# Mutating an antibody Fv against tRNA 2-thiouridine synthesizing protein A

The target is tRNA 2-thiouridine synthesizing protein A from Hyphomicrobiales.

Target sequence: MAVKRRMAALLPVAGQGAYDTGMKTIPLDLRGLKCPLPVLRVRKALGEAAAGSLLVVECTDPLTSIDLPNLIRETGDAIESRPGEGPVLVFHIRKTASADPREPTP

Starting Fv, numbered sequentially along each chain: VH: QVQLKESGPGLVQPSQTLSLTCTVSGFSLTDYKVNWVRQATGRGLEWMGGVNVEDYANYNSALKSRLTITRDTSKSQVFLKMHSLQSEDTATYYCAREESDGDGNSRGMDAWGQGTTVTVSS VL: DIQMTQSPASLSASLGETVTIECRASEDIDNELAWYQQKPGKSPQLLIYNADNLATGVPSRFSGSGSGTQYSLKINSLQSEDVASYFCQHDLPFPYTFGGGTKLELK

In silico complex, binder last:
């Protein structure tokens, strides 16, 4: 069963004035998806996201606790928060400028 | 109506840089992604890359070291620049728009240019 | 990168026959698959998106199906204007990739 997710939904960010640039939050609901789909969906979202964006990724496949950190190590982005305990695994992934070798200019 | 048209040199020498322009009409670049796809004579289609509505580009892994895709929304133009051309780059080059639905899923490349043929020879 | 394998590479069929073209992805692409038709000397045209949605203006004799890694394009009641090459393409992660194509000819 395919689960369709919003890729471009950005929440308004109560910013800190001059630091608001790149502080976009991109929610990804990947609950119910199993390997390899969570990784593929996150990879797509990172390819679309501006540097400084924050992906808030919700997963239920326990393999994501291995697969997503491995993906992020490969891409050079950052995991700012890893899941704790519970049936829903939540990752906070920051799109970095250094992880996007083909996206050097804002 | 919706149109895309590729333009650029038809003949280039090896090691030179290819510059192509895709001029669009009937839609806004602020609403649609644009991709570049090429096809060598008698061969299949190869996605080269594309640029999204926020000016971020993605590239074919094999081409990314020498390929740049940009756009100028005020001129309704998308550009392809590719360095270090070789004979294997001889192909017809298409630009095509890509629509996403309200959930962000692609609805495919629903409008294509006529293509422009580029020959790389000494 | 996800590889798309198309079969057969070429196909001959008679008018009125039903033909099926297969496309296999190297990983689960969750129905993020499009089919394109390219008539001789022309640009590609979108037939199917999201595995089974008919693009605007495409005759209902075309249909798509599949899930996971295996997808099919079906042409019922083959017409002479269906002589073309057909390509599948995934649009899940970047980079996008096309299948190698299937050339359809009349017997």
């Amino acid at each position: 069963m395919a689960v369709k997710r919003r890729m471009a939904a950005l929440l308004p960010v109560a910013g800190q004035g001059a630091y608001d640039t790149g502080m976009k939050t991109i929610p990804l609901d990947l609950r119910g998806l199993k390997c390899p789909l969570p990784v593929l969906r996150v990879r797509k979202a990172l390819g679309e996201a501006a540097a400084g964006s924050l992906l808030v990724v919700e997963c239920t496949d326990p393999l994501t606790s291995i697969d997503l950190p491995n993906l992020i190590r490969e891409t050079g982005d950052a995991i700012e928060s890893r899941p704790g305990e519970g049936p829903v695994l939540v990752f906070h992934i920051r799109k970095t400028a250094s992880a996007d070798p083909r996206e050097p200019t804002p | 109506q919706v149109q895309l048209k590729e333009s650029g040199p038809g003949l280039v020498q090896p090691s030179q840089t290819l510059s192509l322009t895709c001029t669009v009409s009937g839609f806004s670049l602020t609403d649609y992604k644009v991709n570049w796809v090429r096809q060598a004579t008698g061969r299949g289609l190869e996605w080269m890359g594309g640029v999204n509505v926020e000016d971020y580009a993605n590239y074919n892994s094999a081409l990314k070291s020498r390929l740049t895709i940009t756009r100028d929304t005020s001129k309704s133009q998308v550009f392809l620049k590719m360095h270090s051309l070789q004979s294997e780059d001889t192909a017809t080059y298409y630009c095509a728009r890509e629509e996403s639905d309200g959930d962000g899923n692609s609805r495919g490349m629903d409008a294509w240019g006529q293509g422009t043929t580029v020959t790389v020879s000494s | 990168d996800i590889q798309m394998t198309q079969s057969p590479a070429s196909l001959s069929a008679s008018l009125g026959e039903t033909v099926t073209i297969e496309c296999r992805a190297s990983e689960d692409i969750d129905n993020e698959l499009a089919w394109y038709q390219q008539k001789p000397g022309k640009s590609p045209q979108l037939l199917i998106y999201n595995a089974d949605n008919l693009a605007t203006g495409v005759p209902s004799r075309f249909s798509g199906s599949g899930s996971g890694t295996q997808y099919s394009l079906k042409i019922n009641s083959l017409q002479s204007e269906d002589v073309a090459s057909y390509f599948c393409q995934h649009d899940l992660p970047f980079p996008y990739t096309f299948g190698g194509g299937t050339k359809l000819e009349l017997k």

Every structure described here, and every gain, loss or tie, is a computational estimate rather than a measurement.

## VH S100T

VH S100, in CDR-H3, makes no steady contact with the target. With threonine there, the variant ranks about the same, so the starting design remains the reference. The pose shifts and VL P93 loses target R43, but the threonine finds no partner, probably leaving its extra methyl little to do.

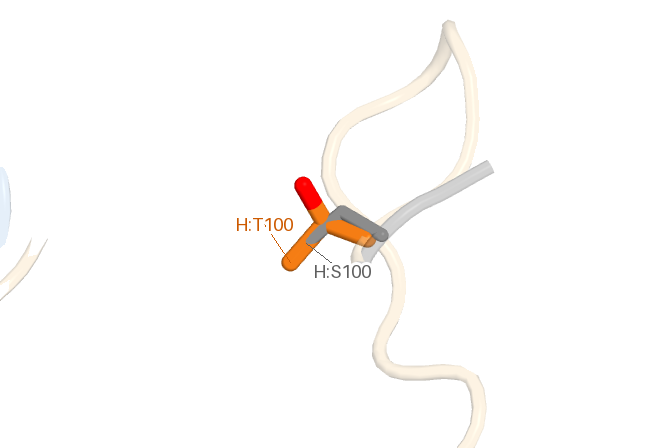
VH S100T, with the old side chain gray and the new one orange; target residues, blue in other close-ups, are too distant to be drawn. The close-ups each come from a single predicted structure, whose polar contacts are dashed; the text follows the consensus of the predictions, so the two can differ.

## VH Y59F and VL D28I

VH Y59 in CDR-H2 rests against target R102, and VL D28 in CDR-L1 against target P36 and L37. The double mutation is predicted to weaken binding and is dropped. Both substitutions remove polar groups, but the variant cannot be placed reliably, so contacts offer no explanation.

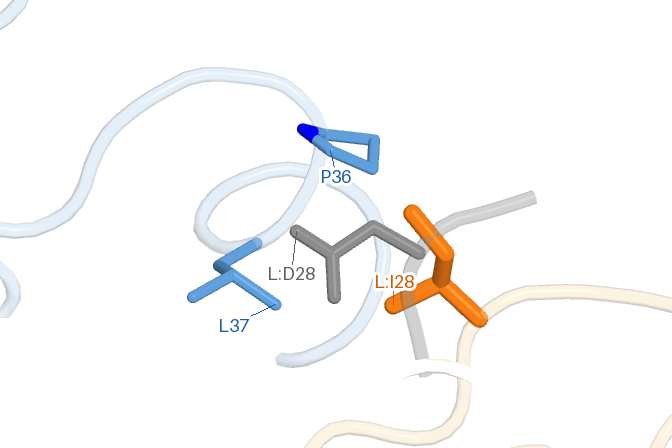
VL D28I beside target P36 and L37.

## VH G104F

VH G104, in CDR-H3, has no side chain and no lasting target contact. Phenylalanine here is predicted to stabilize the complex, and this variant becomes the reference.

The ring lies against target I26, A45 and E48, bridging a strand and a helix, while its backbone hydrogen-bonds to target K44. VH N105 also gains a hydrogen bond to target R41. The likely benefit is burial of nonpolar surface that glycine could not cover.

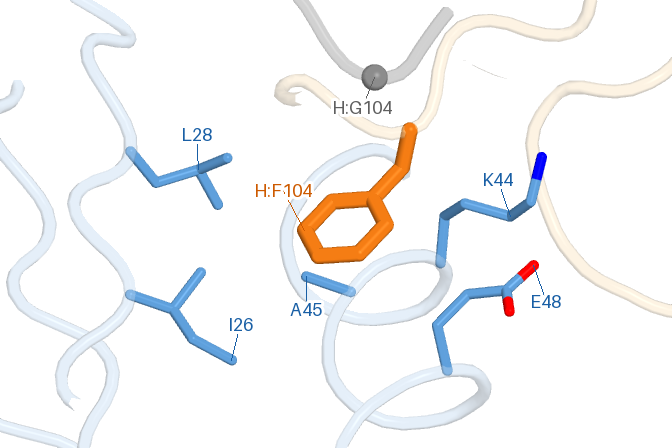
VH G104F among target I26, L28, K44, A45 and E48.

## VL D28Y and VL Y96F

VL D28 contacts target P36 and L37, while VL Y96 in CDR-L3 only grazes target K44. This variant ranks far worse and is set aside. No trustworthy pose emerges, so the cost could come from the added bulk at VL 28, the missing hydroxyl at VL 96, or both.

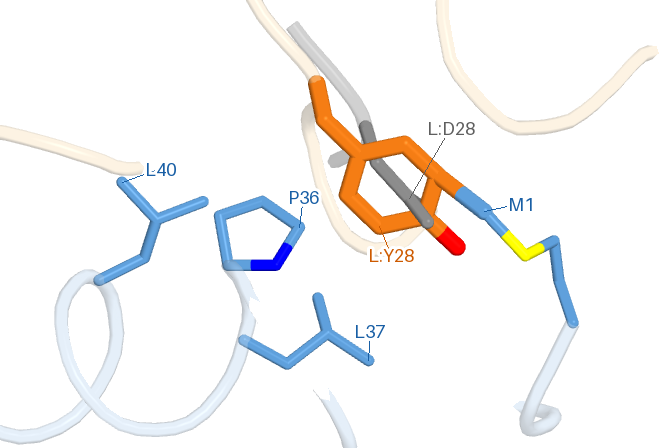
VL D28Y with target P36, L37 and L40.

## VH D101V and VL D28T

VH D101 in CDR-H3 has no stable partner; VL D28 sits against target P36 and L37. Replacing both gives a poorer predicted binder, and the reference stands. The valine remains unengaged and the threonine keeps the aspartate's neighbors, so the contacts do not account for the decline.

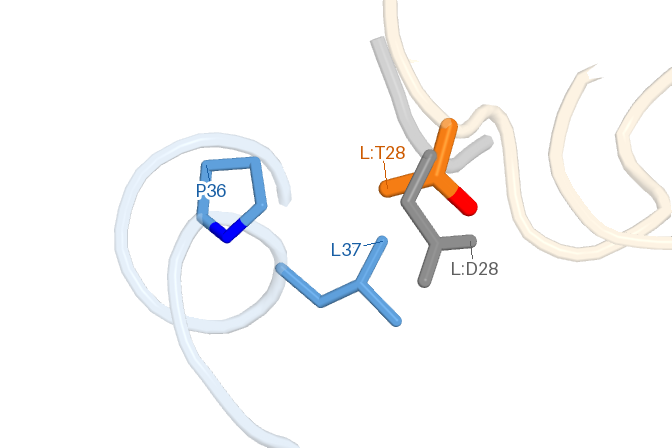
VL D28T next to target P36 and L37.

## VH F104D and VL L92D

VH F104 covers target I26, A45 and E48, and VL L92 in CDR-L3 leans on target L40 and R41. Both hydrogen-bond to target K44 through their backbones. The two aspartates are predicted to destabilize the complex severely and are not kept.

The pose is uncertain, but burying carboxylates where hydrophobic side chains sat is probably costly, even with basic target residues nearby.

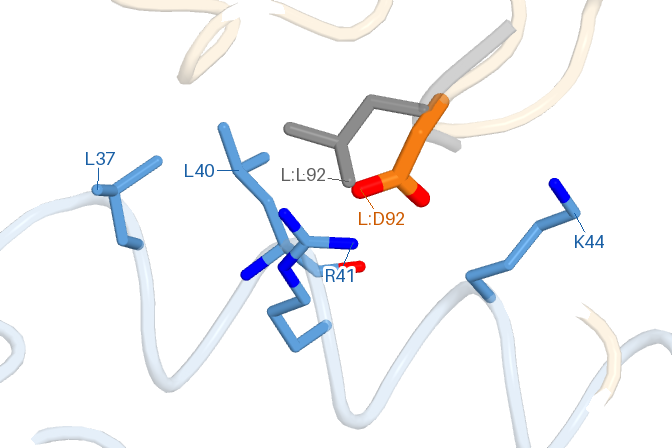
VL L92D, laid onto the reference pose, with target L37, L40, R41 and K44.

## VH G102P and VL P93V

VH G102 in CDR-H3 brushes target A8, and VL P93 in CDR-L3 sits loosely near target L40, R43 and K44. The variant ranks far better and takes over as the reference.

VL V93 settles against target L40, whereas VH P102 only skims target I26. In the shifted pose, VH E54 reaches target A50, VH F104 adds target A49, and VL D30 gains a backbone hydrogen bond to target R41. VH K33 also moves away from the like charge of target K44, although VH N52 and N58 give up some contact. Proline may stiffen CDR-H3 while valine improves hydrophobic fit, but their contributions cannot be separated.

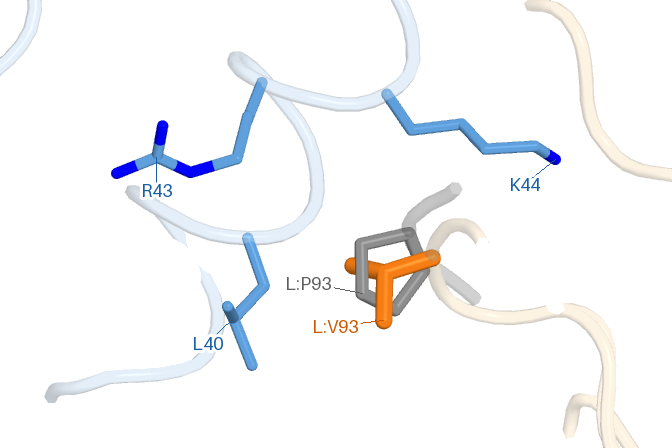
VL P93V with target L40, R43 and K44.

## VH D103L and VH F104L

In CDR-H3, VH D103 contacts target A8, and VH F104 spans target I26, A45, E48 and A49. Two leucines here are predicted to weaken binding, so neither is retained. The pose moves, leaving VH L103 faintly touching the target's N-terminal segment and VH L104 without a steady partner. Losing the ring's contacts is a plausible cause, though either mutation may contribute.

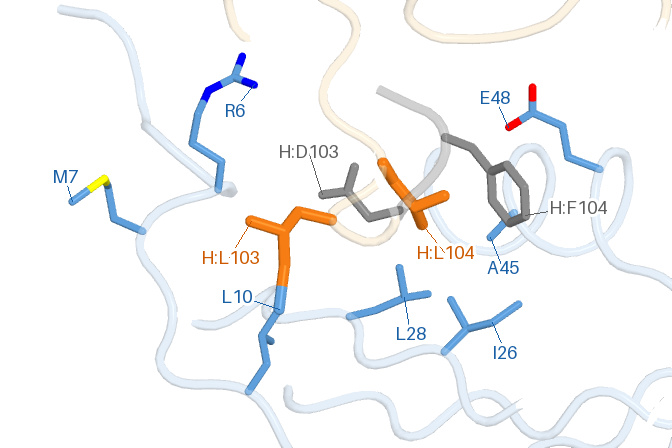
VH D103L and F104L with target R6, M7, L10, I26, A45 and E48.

## VH D103S

Here VH D103, which lies against target A8, changes alone. Serine ranks worse, leaving the reference in place. It makes only glancing contact with target R5, I26 and P27. As the pose shifts, VH N52 and Y56 lose hydrogen bonds to the target backbone, and VH K33 again approaches target K44. The aspartate may help set the loop's position, or suit the basic target N-terminus.

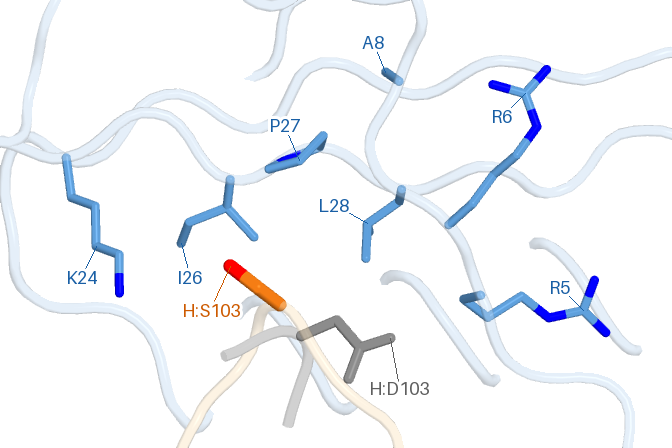
VH D103S with target R5, A8, I26 and P27.

## VH E54T and VL N31R

VH E54 in CDR-H2 forms a salt bridge with target K24 and touches target A50; VL N31 in CDR-L1 grazes target M1 and K4. The result is a poorer predicted binder, which is discarded.

The threonine keeps target A50 and hydrogen-bonds to the backbone of target E48, but the salt bridge is gone. The arginine meets target A2. Both mutations make the Fv more positive, which may be unwelcome near these target lysines.

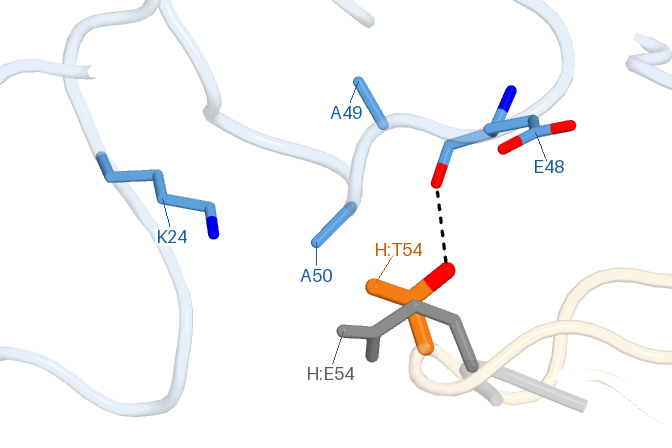
VH E54T with target K24, E48, A49 and A50.

## VH F104L and VL N31D

VH F104 rests on target I26, A45, E48 and A49, while VL N31 has only slight contact with target M1 and K4. This pairing is predicted to destabilize the complex and goes no further. The aspartate reaches target K4, but the leucine merely brushes target R5. Leucine has now left the ring's site in both variants carrying it, suggesting that hydrophobicity alone is insufficient.

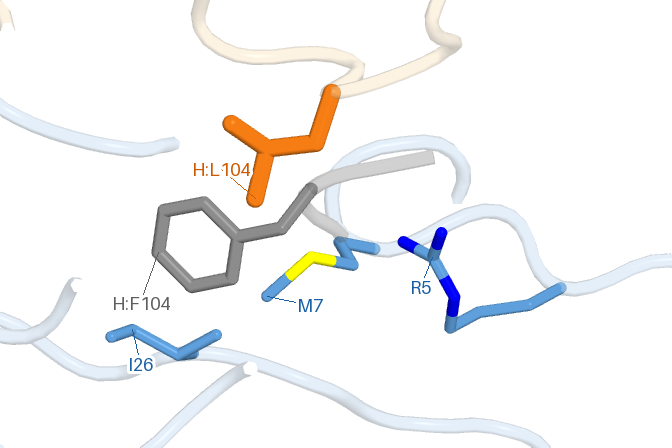
VH F104L with target R5, M7 and I26.

## VH D101Q and VL D28S

VH D101 still lacks a steady partner, and VL D28 now only skirts target L37. The ranking is essentially unchanged, as is the reference. Glutamine stays unengaged and serine keeps the light touch on target L37, although the pose shifts and VL D30 loses its backbone hydrogen bond to target R41. Neither charge appears essential in this background.

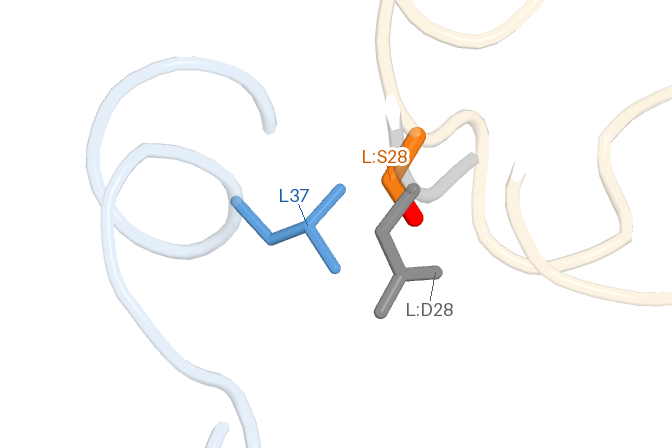
VL D28S beside target L37.

## VH D55F and VL D28W

VH D55 in CDR-H2 lightly touches target P104, as VL D28 does target L37. With both made aromatic, the variant ranks far worse and is dropped.

The tryptophan reaches target L33, and the phenylalanine grazes target E103. However, the pose shifts, and VH Y56, VH F104 and VL D30 lose hydrogen bonds to target A51, K44 and R41, respectively. Bulk at the rim may be disturbing the central contacts.

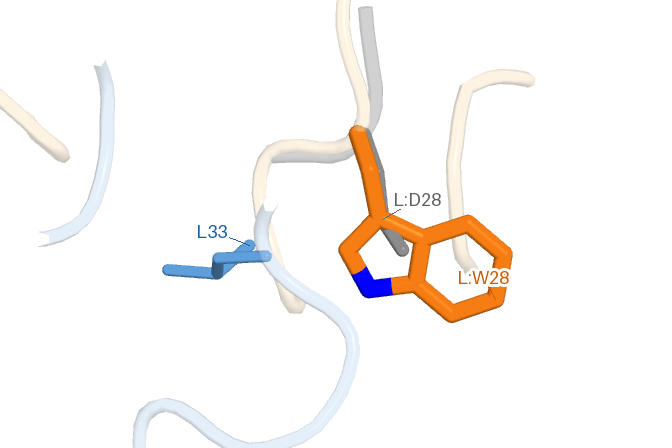
VL D28W with target L33.

## VH Y56I and VH S100T

VH Y56 in CDR-H2 contacts target A49, A50 and E103 and hydrogen-bonds to the backbone of target A51. VH S100 remains unengaged. Together the mutations are predicted to strengthen binding, and both enter the reference.

The isoleucine retains only target A49, the threonine has no steady contact, and VH F104 loses its hydrogen bond to target K44 as the pose shifts. Contacts therefore do not explain the gain. VH S100T was neutral alone, which points tentatively to VH Y56I, but that was in a different background.

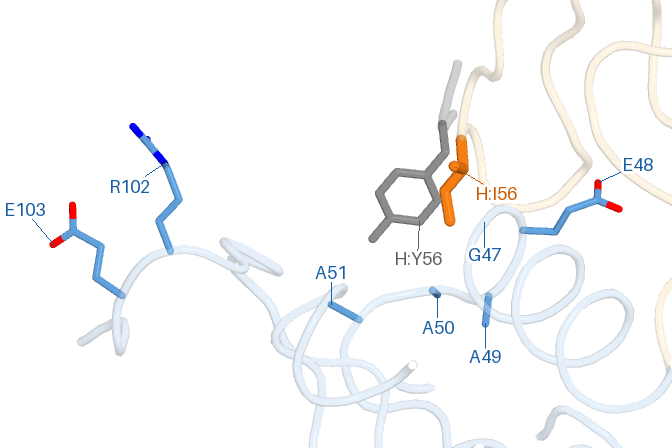
VH Y56I with target A49, A50, A51 and E103.

## VH I56F

VH I56 sits against target A49, in the loop after the helix. Phenylalanine is predicted to weaken binding, so isoleucine stays. The pose shifts, and the ring loses target A49, only skimming target G47 and K95. A compact, branched side chain probably fits this spot better.

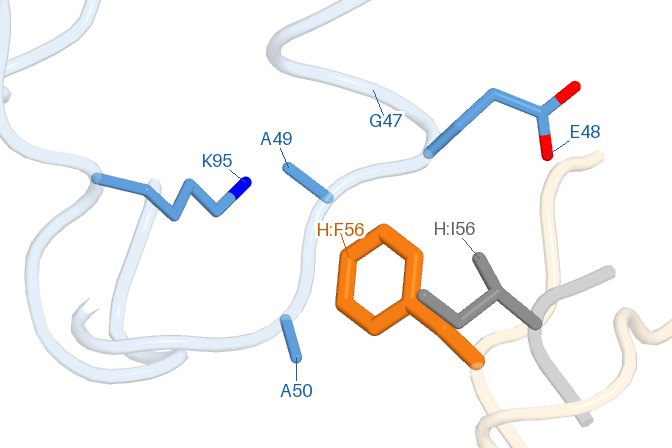
VH I56F with target G47, A49 and K95.

## What the predictions favor

The best design carries VH Y56I, S100T, G102P and G104F with VL P93V. It ranks far better than the start, and its interface is predicted with confidence.

Final Fv: VH: QVQLKESGPGLVQPSQTLSLTCTVSGFSLTDYKVNWVRQATGRGLEWMGGVNVEDIANYNSALKSRLTITRDTSKSQVFLKMHSLQSEDTATYYCAREETDPDFNSRGMDAWGQGTTVTVSS VL: DIQMTQSPASLSASLGETVTIECRASEDIDNELAWYQQKPGKSPQLLIYNADNLATGVPSRFSGSGSGTQYSLKINSLQSEDVASYFCQHDLVFPYTFGGGTKLELK

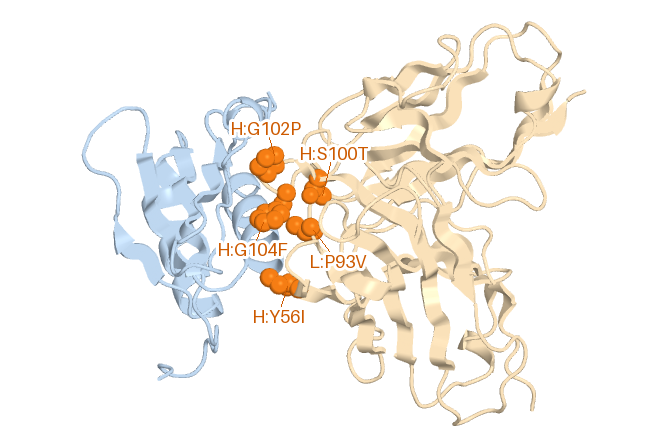
The final complex, with the target pale blue, the Fv pale orange and side chains that differ from the start as orange spheres.

The modelled interface centers on the target helix from L37 to E48. The predictions favor phenylalanine at VH 104, covering target I26, A45, E48 and A49, and compact hydrophobic side chains at VL 92, VL 93 and VH 56, against target L37, L40 and A49. VL F94 and Y96 lie against target K44. Proline at VH 102 is favored in combination with VL V93, and aspartate is preferred to serine at VH 103.

Complementary charges surround this core: VL D30 and E32 pair with target R41, VH E54 with target K24, and VH K33 with target E48. VH N52, VH N58 and VL D91 add hydrogen bonds. Most of these polar positions were never mutated, so their importance is inferred from the models.

The predictions disfavor phenylalanine at VH 56. They also argue against leucine at VH 104, aspartates in the hydrophobic core and bulky residues at VL 28, although that evidence comes from paired mutations.